# A nanobody against Chlamydomonas prefoldin subunit 1

Target, prefoldin subunit 1: MASEQEEREKAFLELQDRAQTNVDLLRRVLQSERAATVTKQRMELVMAELKAVPDSAPIYQQIGRAYFLEPKAAVLKDGEETIKAATTEAEVCKKKMETLEKKLAETKKEMQELAKAS

Starting nanobody (VHH): QVQLQESGGGLVQAGGSLRLSCAASGSIFFLYFMGWYRQAPGKQREFVAISFGSDHIVAGSVKGRFTISRDNAKNTVYLQMNSLEPEDTAVYYCNVFISRRQYWGQGTQVTVSA

Predicted structure:
């Protein structure tokens, strides 16, 4: 009786710690997913503006504190690669969130079962 | 650093009600678990209730009588205690988990007279 209750209390605290860890990770992954989505959306707007610029117009990109002249085709290629990378990162984040949400749900169910014994 | 302040304790007659509050303050960005434990004189501390996300768990001994709720904007958790019994007499402690650390309040005394 007392030993069984002590083991349940220890198990409950362990599950609570595990759930907190998963929630902390879930929040970090959500922030990463949001950042990737913002990057994608911003670059899409930049790409739309750049497509309207004549091919002969000078295009400068800021790198650090300096501006460098770049061909339009190179800037467009860099932008497309950025959009692709951001899209992939957002997808990876969404898969991670699904896994963490499932683990969290399992932990909540275990906590509910342990609490019934009190 | 996180600080917890309980309030709402006091003396009440059996059958009465009390509402406990616990406000969390300090360097906190997000609280997932907020809950209540209690300790009667000469007994071990026991779980009462916990709120997490949109879910909650209440100990079987107080199910149907105690309700837990929270206001995330204020980082505050509440314990509504109805149909109080003398056996509910205890110091009630607020508890939160942040990054694998438990934080505890100073406790608020609840005394239920016959």
């Amino acid at each position: 009786m007392a030993s069984e209750q002590e083991e349940r209390e220890k198990a409950f605290l362990e599950l609570q710690d595990r759930a907190q860890t998963n929630v902390d990770l879930l929040r970090r992954v959500l922030q990463s997913e949001r950042a990737a989505t913002v990057t994608k959306q911003r670059m899409e707007l930049v790409m739309a503006e750049l497509k309207a610029v004549p091919d002969s117009a000078p295009i400068y990109q800021q790198i650090g504190r300096a501006y460098f002249l770049e061909p339009k085709a190179a800037v467009l290629k860099d932008g497309e690669e950025t959009i692709k990378a951001a899209t992939t990162e957002a997808e990876v984040c969404k898969k991670k969130m699904e896994t963490l949400e499932k683990k969290l749900a399992e932990t909540k169910k275990e906590m509910q079962e342990l609490a019934k014994a009190s | 650093q996180v600080q917890l302040q309980e309030s709402g304790g006091g003396l009440v007659q059996a059958g009465g009600s009390l509402r406990l509050s616990c406000a969390a303050s300090g360097s906190i960005f997000f609280l997932y678990f907020m809950g209540w434990y209690r300790q009667a004189p000469g007994k071990q501390r026991e779980f009462v209730a916990i709120s997490f996300g949109s879910d909650h768990i209440v100990a079987g001994s107080v199910k149907g009588r105690f309700t837990i709720s929270r206001d995330n904007a204020k980082n505050t958790v509440y314990l509504q205690m109805n149909s109080l019994e003398p056996e509910d007499t205890a110091v009630y402690y607020c508890n939160v988990f942040i990054s694998r650390r438990q934080y505890w309040g100073q406790g608020t005394q609840v005394t239920v007279s016959a």

The site is largely helical and draws on both ends of the target chain, including Phe12 to Arg27 and Lys108 to Gln112. Residues are numbered sequentially along each chain, not by an antibody scheme. All structures and outcomes here are computational predictions about the interface, not measurements. Each round makes one substitution in the parent sequence, the best nanobody so far.

## The aromatic residues of CDR1

Round 1 makes Y32S, removing a CDR1 ring that rests against the target's Val23. The variant performs on a par with the parent sequence in silico and is not kept. Ser32 only grazes the target's Gln20, but the binder's Leu31 now meets Val23, which may compensate for the missing ring.

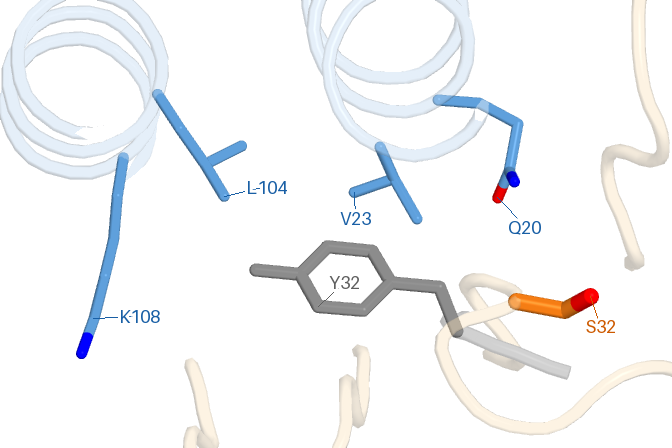
Y32S near target Gln20, Val23, Leu104 and Lys108, with the old side chain gray, the new one orange and target residues blue. Dashes in these pictures mark polar contacts in a single prediction; the text counts only contacts that most of the models share.

In round 2, F29Q replaces a phenylalanine lying against the target's Arg27. The substitution is predicted to boost binding, and the variant becomes the parent sequence. Gln29 makes no lasting contact, but in the binder's framework, Tyr37 and Arg45 now pack against the target's Glu9, and Tyr37 hydrogen-bonds to its Gln16. The benefit seems indirect, perhaps from a small change in how the nanobody sits.

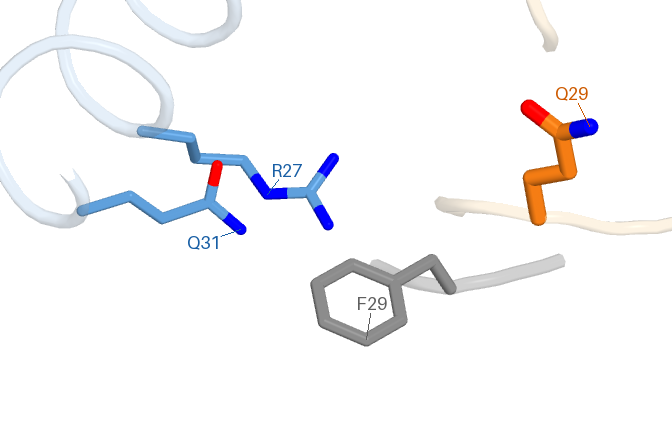
F29Q with target Arg27 and Gln31.

Round 3, F30Y, adds a hydroxyl to the neighboring ring, which touches the target's Val23 and Arg27. Predicted binding is essentially unchanged, so Phe30 stays. Tyrosine covers the same residues, suggesting that the ring does the work and the hydroxyl adds little.

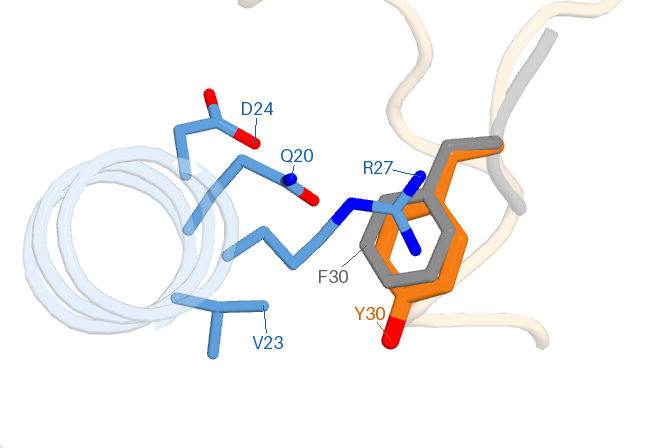
F30Y with target Gln20, Val23, Asp24 and Arg27.

## Polar side chains across the three loops

Asp55 in CDR2 forms a salt bridge with the target's Lys108, and round 4 changes it with D55S. This is expected to hurt badly, and the substitution is dropped. The variant cannot be placed on the target with confidence. Serine is polar but short and uncharged, so it probably cannot stand in for a carboxylate beside the lysine.

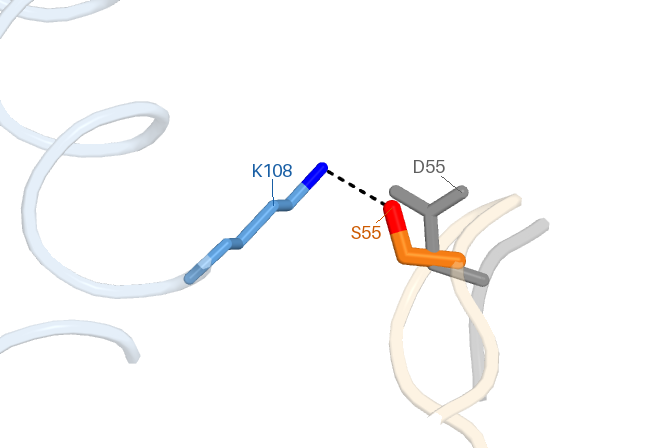
D55S with target Lys108.

Round 5 makes Q102V in CDR3, where the glutamine leans on the target's Leu13. The variant neither outperforms nor underperforms in silico, and Gln102 is retained. Valine finds no consistent partner, which suggests that this contact contributes little in the current parent sequence.

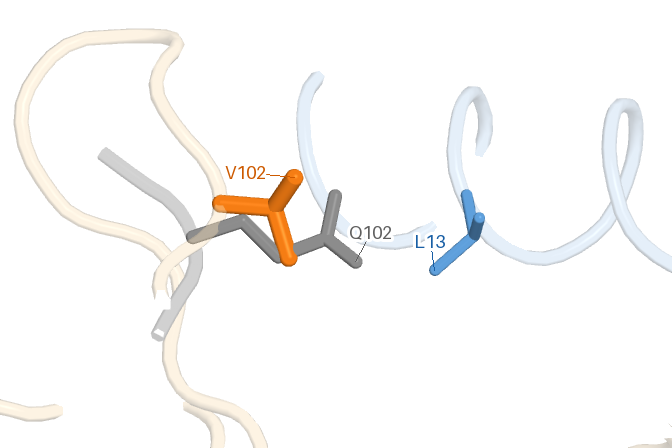
Q102V with target Leu13.

With Y32R, round 6 puts a positive charge in place of the CDR1 ring that touches the target's Val23. Binding is predicted to diminish sharply, and the variant is discarded. No reliable pose emerges. Since serine was tolerated, the likely problem is a charge beside a nonpolar patch, with the target's Lys108 also nearby.

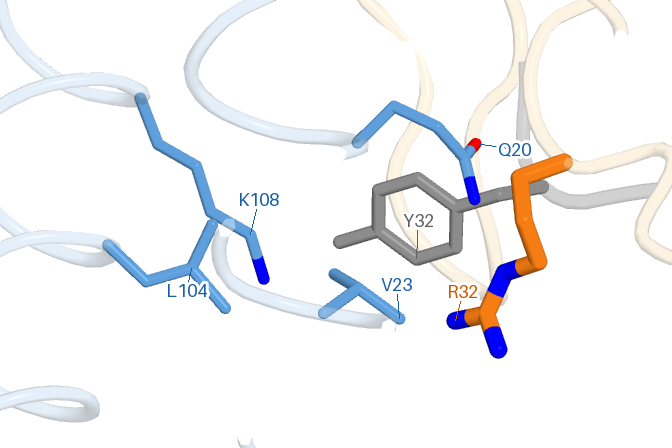
Y32R with target Gln20, Val23, Leu104 and Lys108.

## Hydrophobic contacts of CDR2 and CDR1

Round 7, I50F, enlarges a CDR2 residue that sits against the target's Phe12 and Gln16. The variant underperforms in silico, so Ile50 remains. Phe50 keeps Gln16 but loses Phe12. The binder's Phe52 gains the target's Met111, while its Ser61 loses a backbone hydrogen bond to Ser118 and its Phe97 parts from Leu13. The rigid ring seems to fit less well than branched isoleucine, unsettling contacts elsewhere.

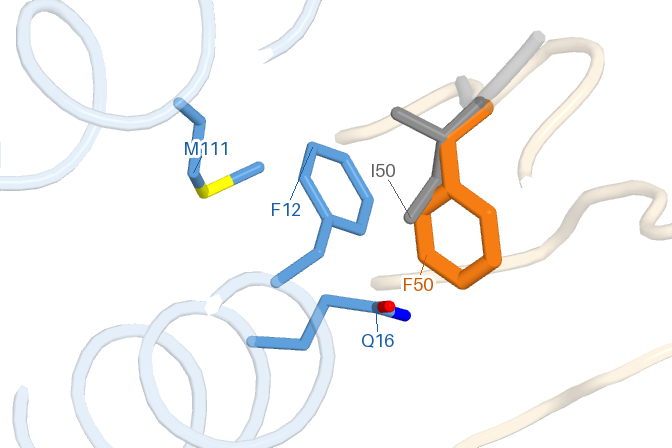
I50F with target Phe12, Gln16 and Met111.

Round 8 applies the same exchange farther along CDR2, I57F, where isoleucine nestles against the target's Met111 and Gln112. A large loss of binding is predicted, and Ile57 is kept. The modelled complex is too uncertain to assign contacts, though a plausible explanation is that the helix surface leaves too little room for a ring.

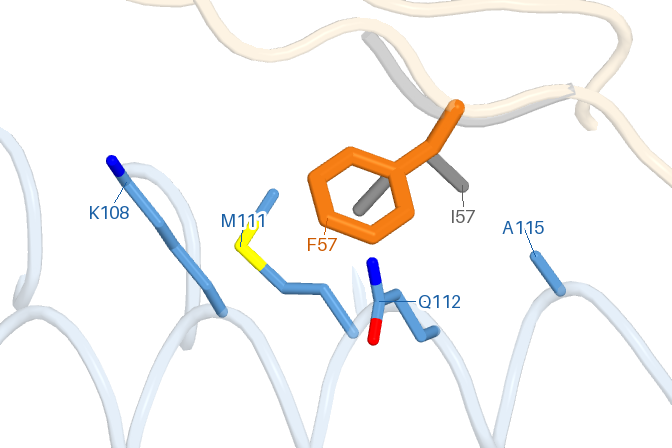
I57F overlaid on the parent's pose, with target Lys108, Met111, Gln112 and Ala115.

Round 9 brings a negative charge to CDR1 with Y32D, again replacing the ring beside the target's Val23. The variant underperforms by a wide margin in silico and is set aside. Its position on the target is unresolved. Charges of both signs have now fared poorly here, which points to the cost of stripping water from a charged group next to valine.

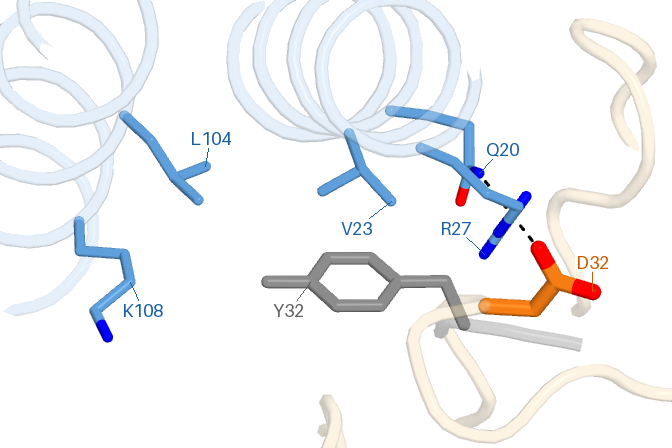
Y32D with target Gln20, Val23, Arg27, Leu104 and Lys108.

In round 10, I50D puts an acid where CDR2 meets the target's Phe12 and Gln16. This is expected to hurt severely, so the parent sequence stands. No convincing binding arrangement is found. Aspartate probably sacrifices hydrophobic packing while pressing a charge against the target's aromatic ring.

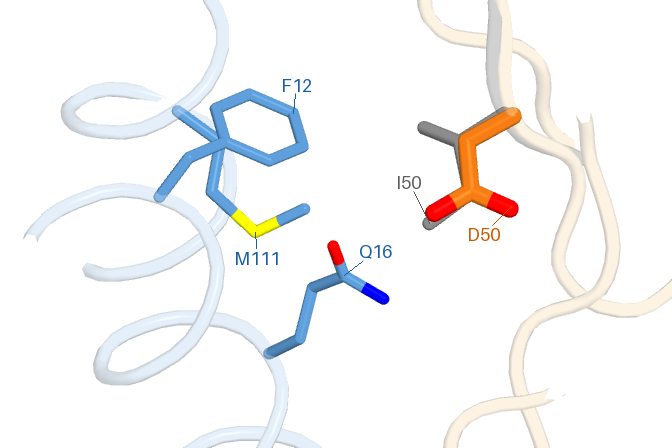
I50D overlaid on the parent's pose, with target Phe12, Gln16 and Met111.

## Loop positions facing the target's helices

Round 11, D55E, lengthens the CDR2 acid that pairs with the target's Lys108. The computed outcome matches that of the parent sequence, which keeps its aspartate. Glu55 forms the same salt bridge, presumably because both long side chains can flex to accommodate the extra methylene.

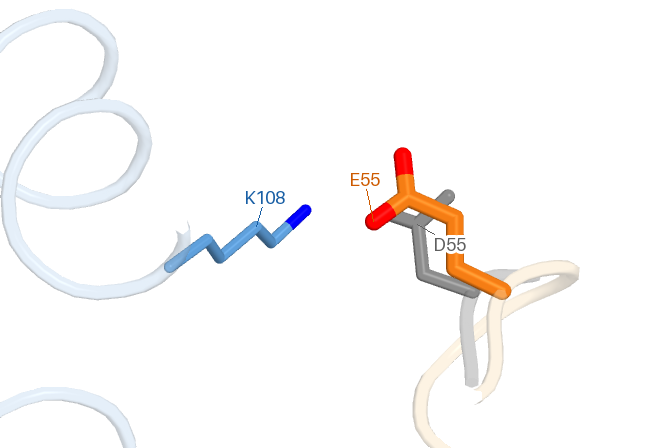
D55E with target Lys108.

Phe97 in CDR3 lies across the target's Leu13, Gln16 and Asp17, and round 12 makes F97I. The substitution is expected neither to help nor to hurt and is not adopted. Ile97 packs against the target's Gln16 and Gln20 instead. The aromatic ring apparently offers no special advantage on this mostly polar surface.

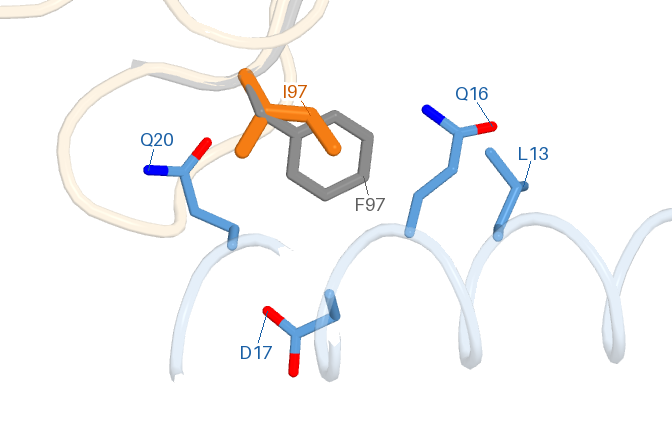
F97I with target Leu13, Gln16, Asp17 and Gln20.

Round 13 tests Y32W, a larger ring at the CDR1 position touching the target's Val23. In silico the result is a tie, and Tyr32 stays. Tryptophan holds Val23 and also reaches the target's Leu104, without evident benefit. In this parent sequence, position 32 seems to accept a wide range of sizes provided the side chain is uncharged.

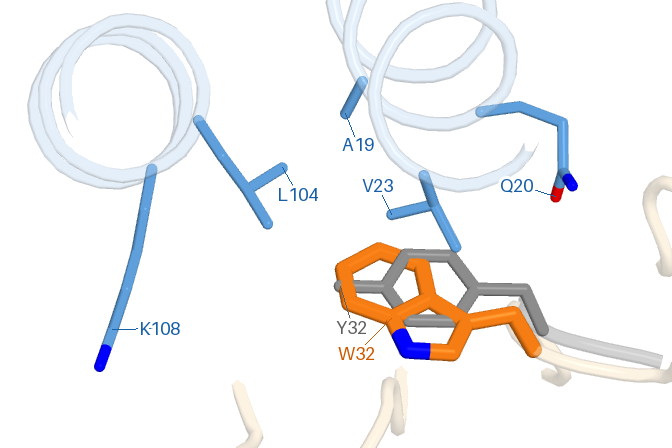
Y32W with target Ala19, Gln20, Val23, Leu104 and Lys108.

Round 14, D55L, swaps the binder's salt-bridge partner for the target's Lys108 with a nonpolar residue of similar shape. The substitution is predicted to diminish binding greatly and is rejected. The variant settles into no dependable pose. Taken with serine and glutamate, this implies that position 55 needs negative charge more than a particular shape.

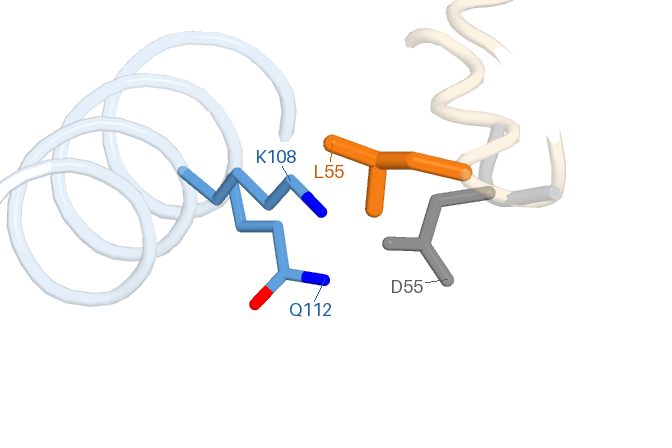
D55L overlaid on the parent's pose, with target Lys108 and Gln112.

## CDR3 and CDR1 along the helix from Leu13 to Arg27

In round 15, F97G removes the CDR3 side chain that covers the target's Leu13, Gln16 and Asp17. The variant strongly outperforms in silico and becomes the parent sequence. Gly97 merely brushes the target's Gln20, but the binder's Tyr32 now packs against Asp24 and hydrogen-bonds to both Asp24 and Arg27 on the target. Meanwhile, the binder's Phe30 gives up Val23, and its Phe33 gives up Ala19 and Met111. Removing bulk, or freeing the backbone, probably lets the loops resettle on the helix in a way that isoleucine did not allow.

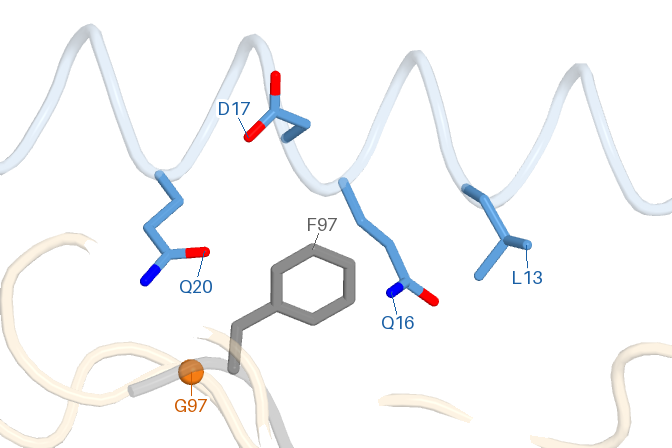
F97G with target Leu13, Gln16, Asp17 and Gln20.

Round 16, G97H, puts a polar ring where glycine scarcely meets the target's Gln20. The change is expected to hurt considerably, so Gly97 is retained. His97 packs against the target's Gln16, Asp17 and Gln20, and the binder's Phe30 and Phe33 recover their earlier contacts, but its Tyr32 lets go of Asp24 and Arg27. This reversal supports the inference that bulk at position 97 blocks a more favorable arrangement of CDR1.

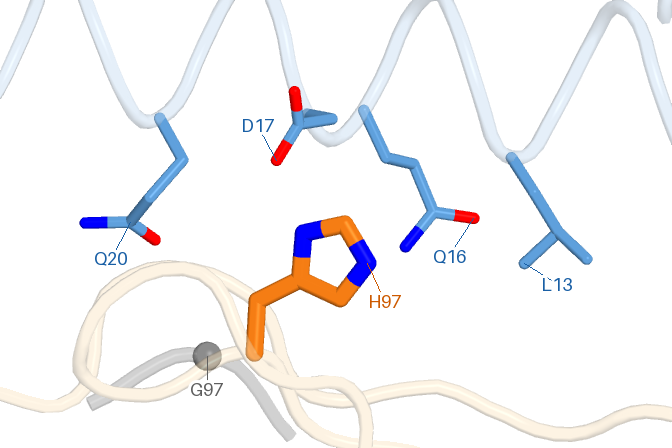
G97H with target Leu13, Gln16, Asp17 and Gln20.

Round 17 makes F30L in CDR1, where the ring now rests on the target's Arg27. Predicted binding diminishes, and the leucine is not carried forward. Leu30 still touches Arg27, and the binder's Ser61 gains a hydrogen bond to the target's Ser118 backbone. However, the binder loses hydrogen bonds from Tyr32 to Arg27 and from Gln102 to Gln20, along with Phe52's packing against Gln20. A flat ring, whether phenylalanine or tyrosine, may support the arginine better than leucine does.

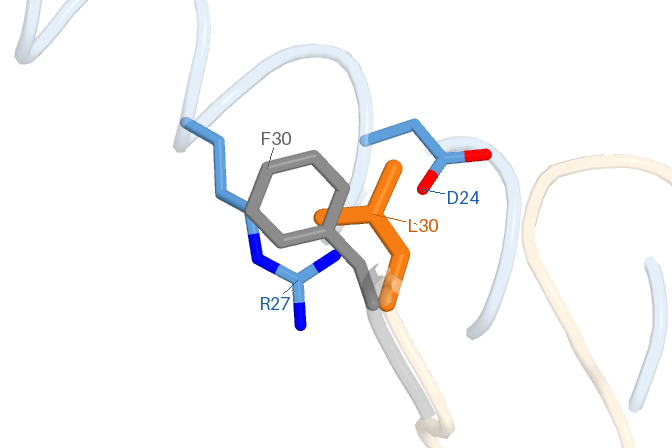
F30L with target Asp24 and Arg27.

Round 18, R101M, alters a CDR3 residue whose backbone hydrogen-bonds to the target's Gln20. There is no appreciable change in silico, and Arg101 stays. Met101 preserves the bond, as one might expect of an interaction that does not use the side chain.

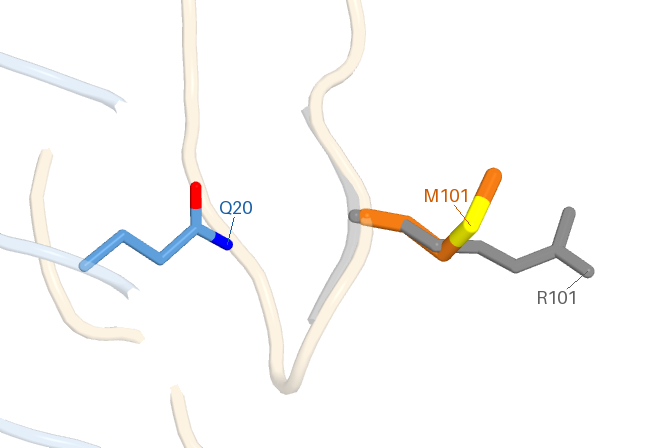
R101M with target Gln20.

## The whole interface

The best design carries F29Q and F97G. It far outperforms the starting nanobody in silico, and its interface is predicted with confidence.

Final nanobody: QVQLQESGGGLVQAGGSLRLSCAASGSIQFLYFMGWYRQAPGKQREFVAISFGSDHIVAGSVKGRFTISRDNAKNTVYLQMNSLEPEDTAVYYCNVGISRRQYWGQGTQVTVSA

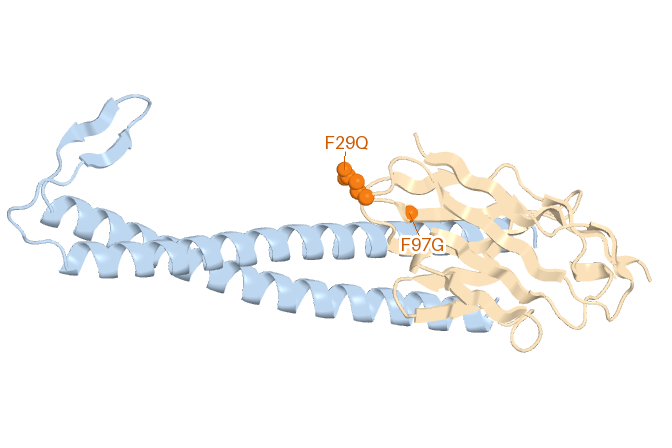
The final complex, with the target pale blue, the binder pale orange and side chains that differ from the start as orange spheres.

The predictions favor an acid at binder position 55 to pair with the target's Lys108, and isoleucine at positions 50 and 57, facing its Gln16 and its Met111 and Gln112, respectively. In CDR1 they favor glutamine over phenylalanine at 29, an aromatic ring at 30 against the target's Arg27, and an uncharged residue at 32. With glycine at 97, Tyr32 can hydrogen-bond to the target's Asp24 and Arg27.

Other modelled contacts were not tested by substitution. The binder's Phe52 packs between the target's helices, Phe47 meets the target's Phe12, Tyr37 hydrogen-bonds to its Gln16, and Arg45 and Arg100 form salt bridges with its Glu9 and Asp24, respectively.

The predictions argue against charge at binder position 32, a neutral residue at 55, phenylalanine at 50 or 57, aspartate at 50, leucine at 30 and a bulky side chain at 97.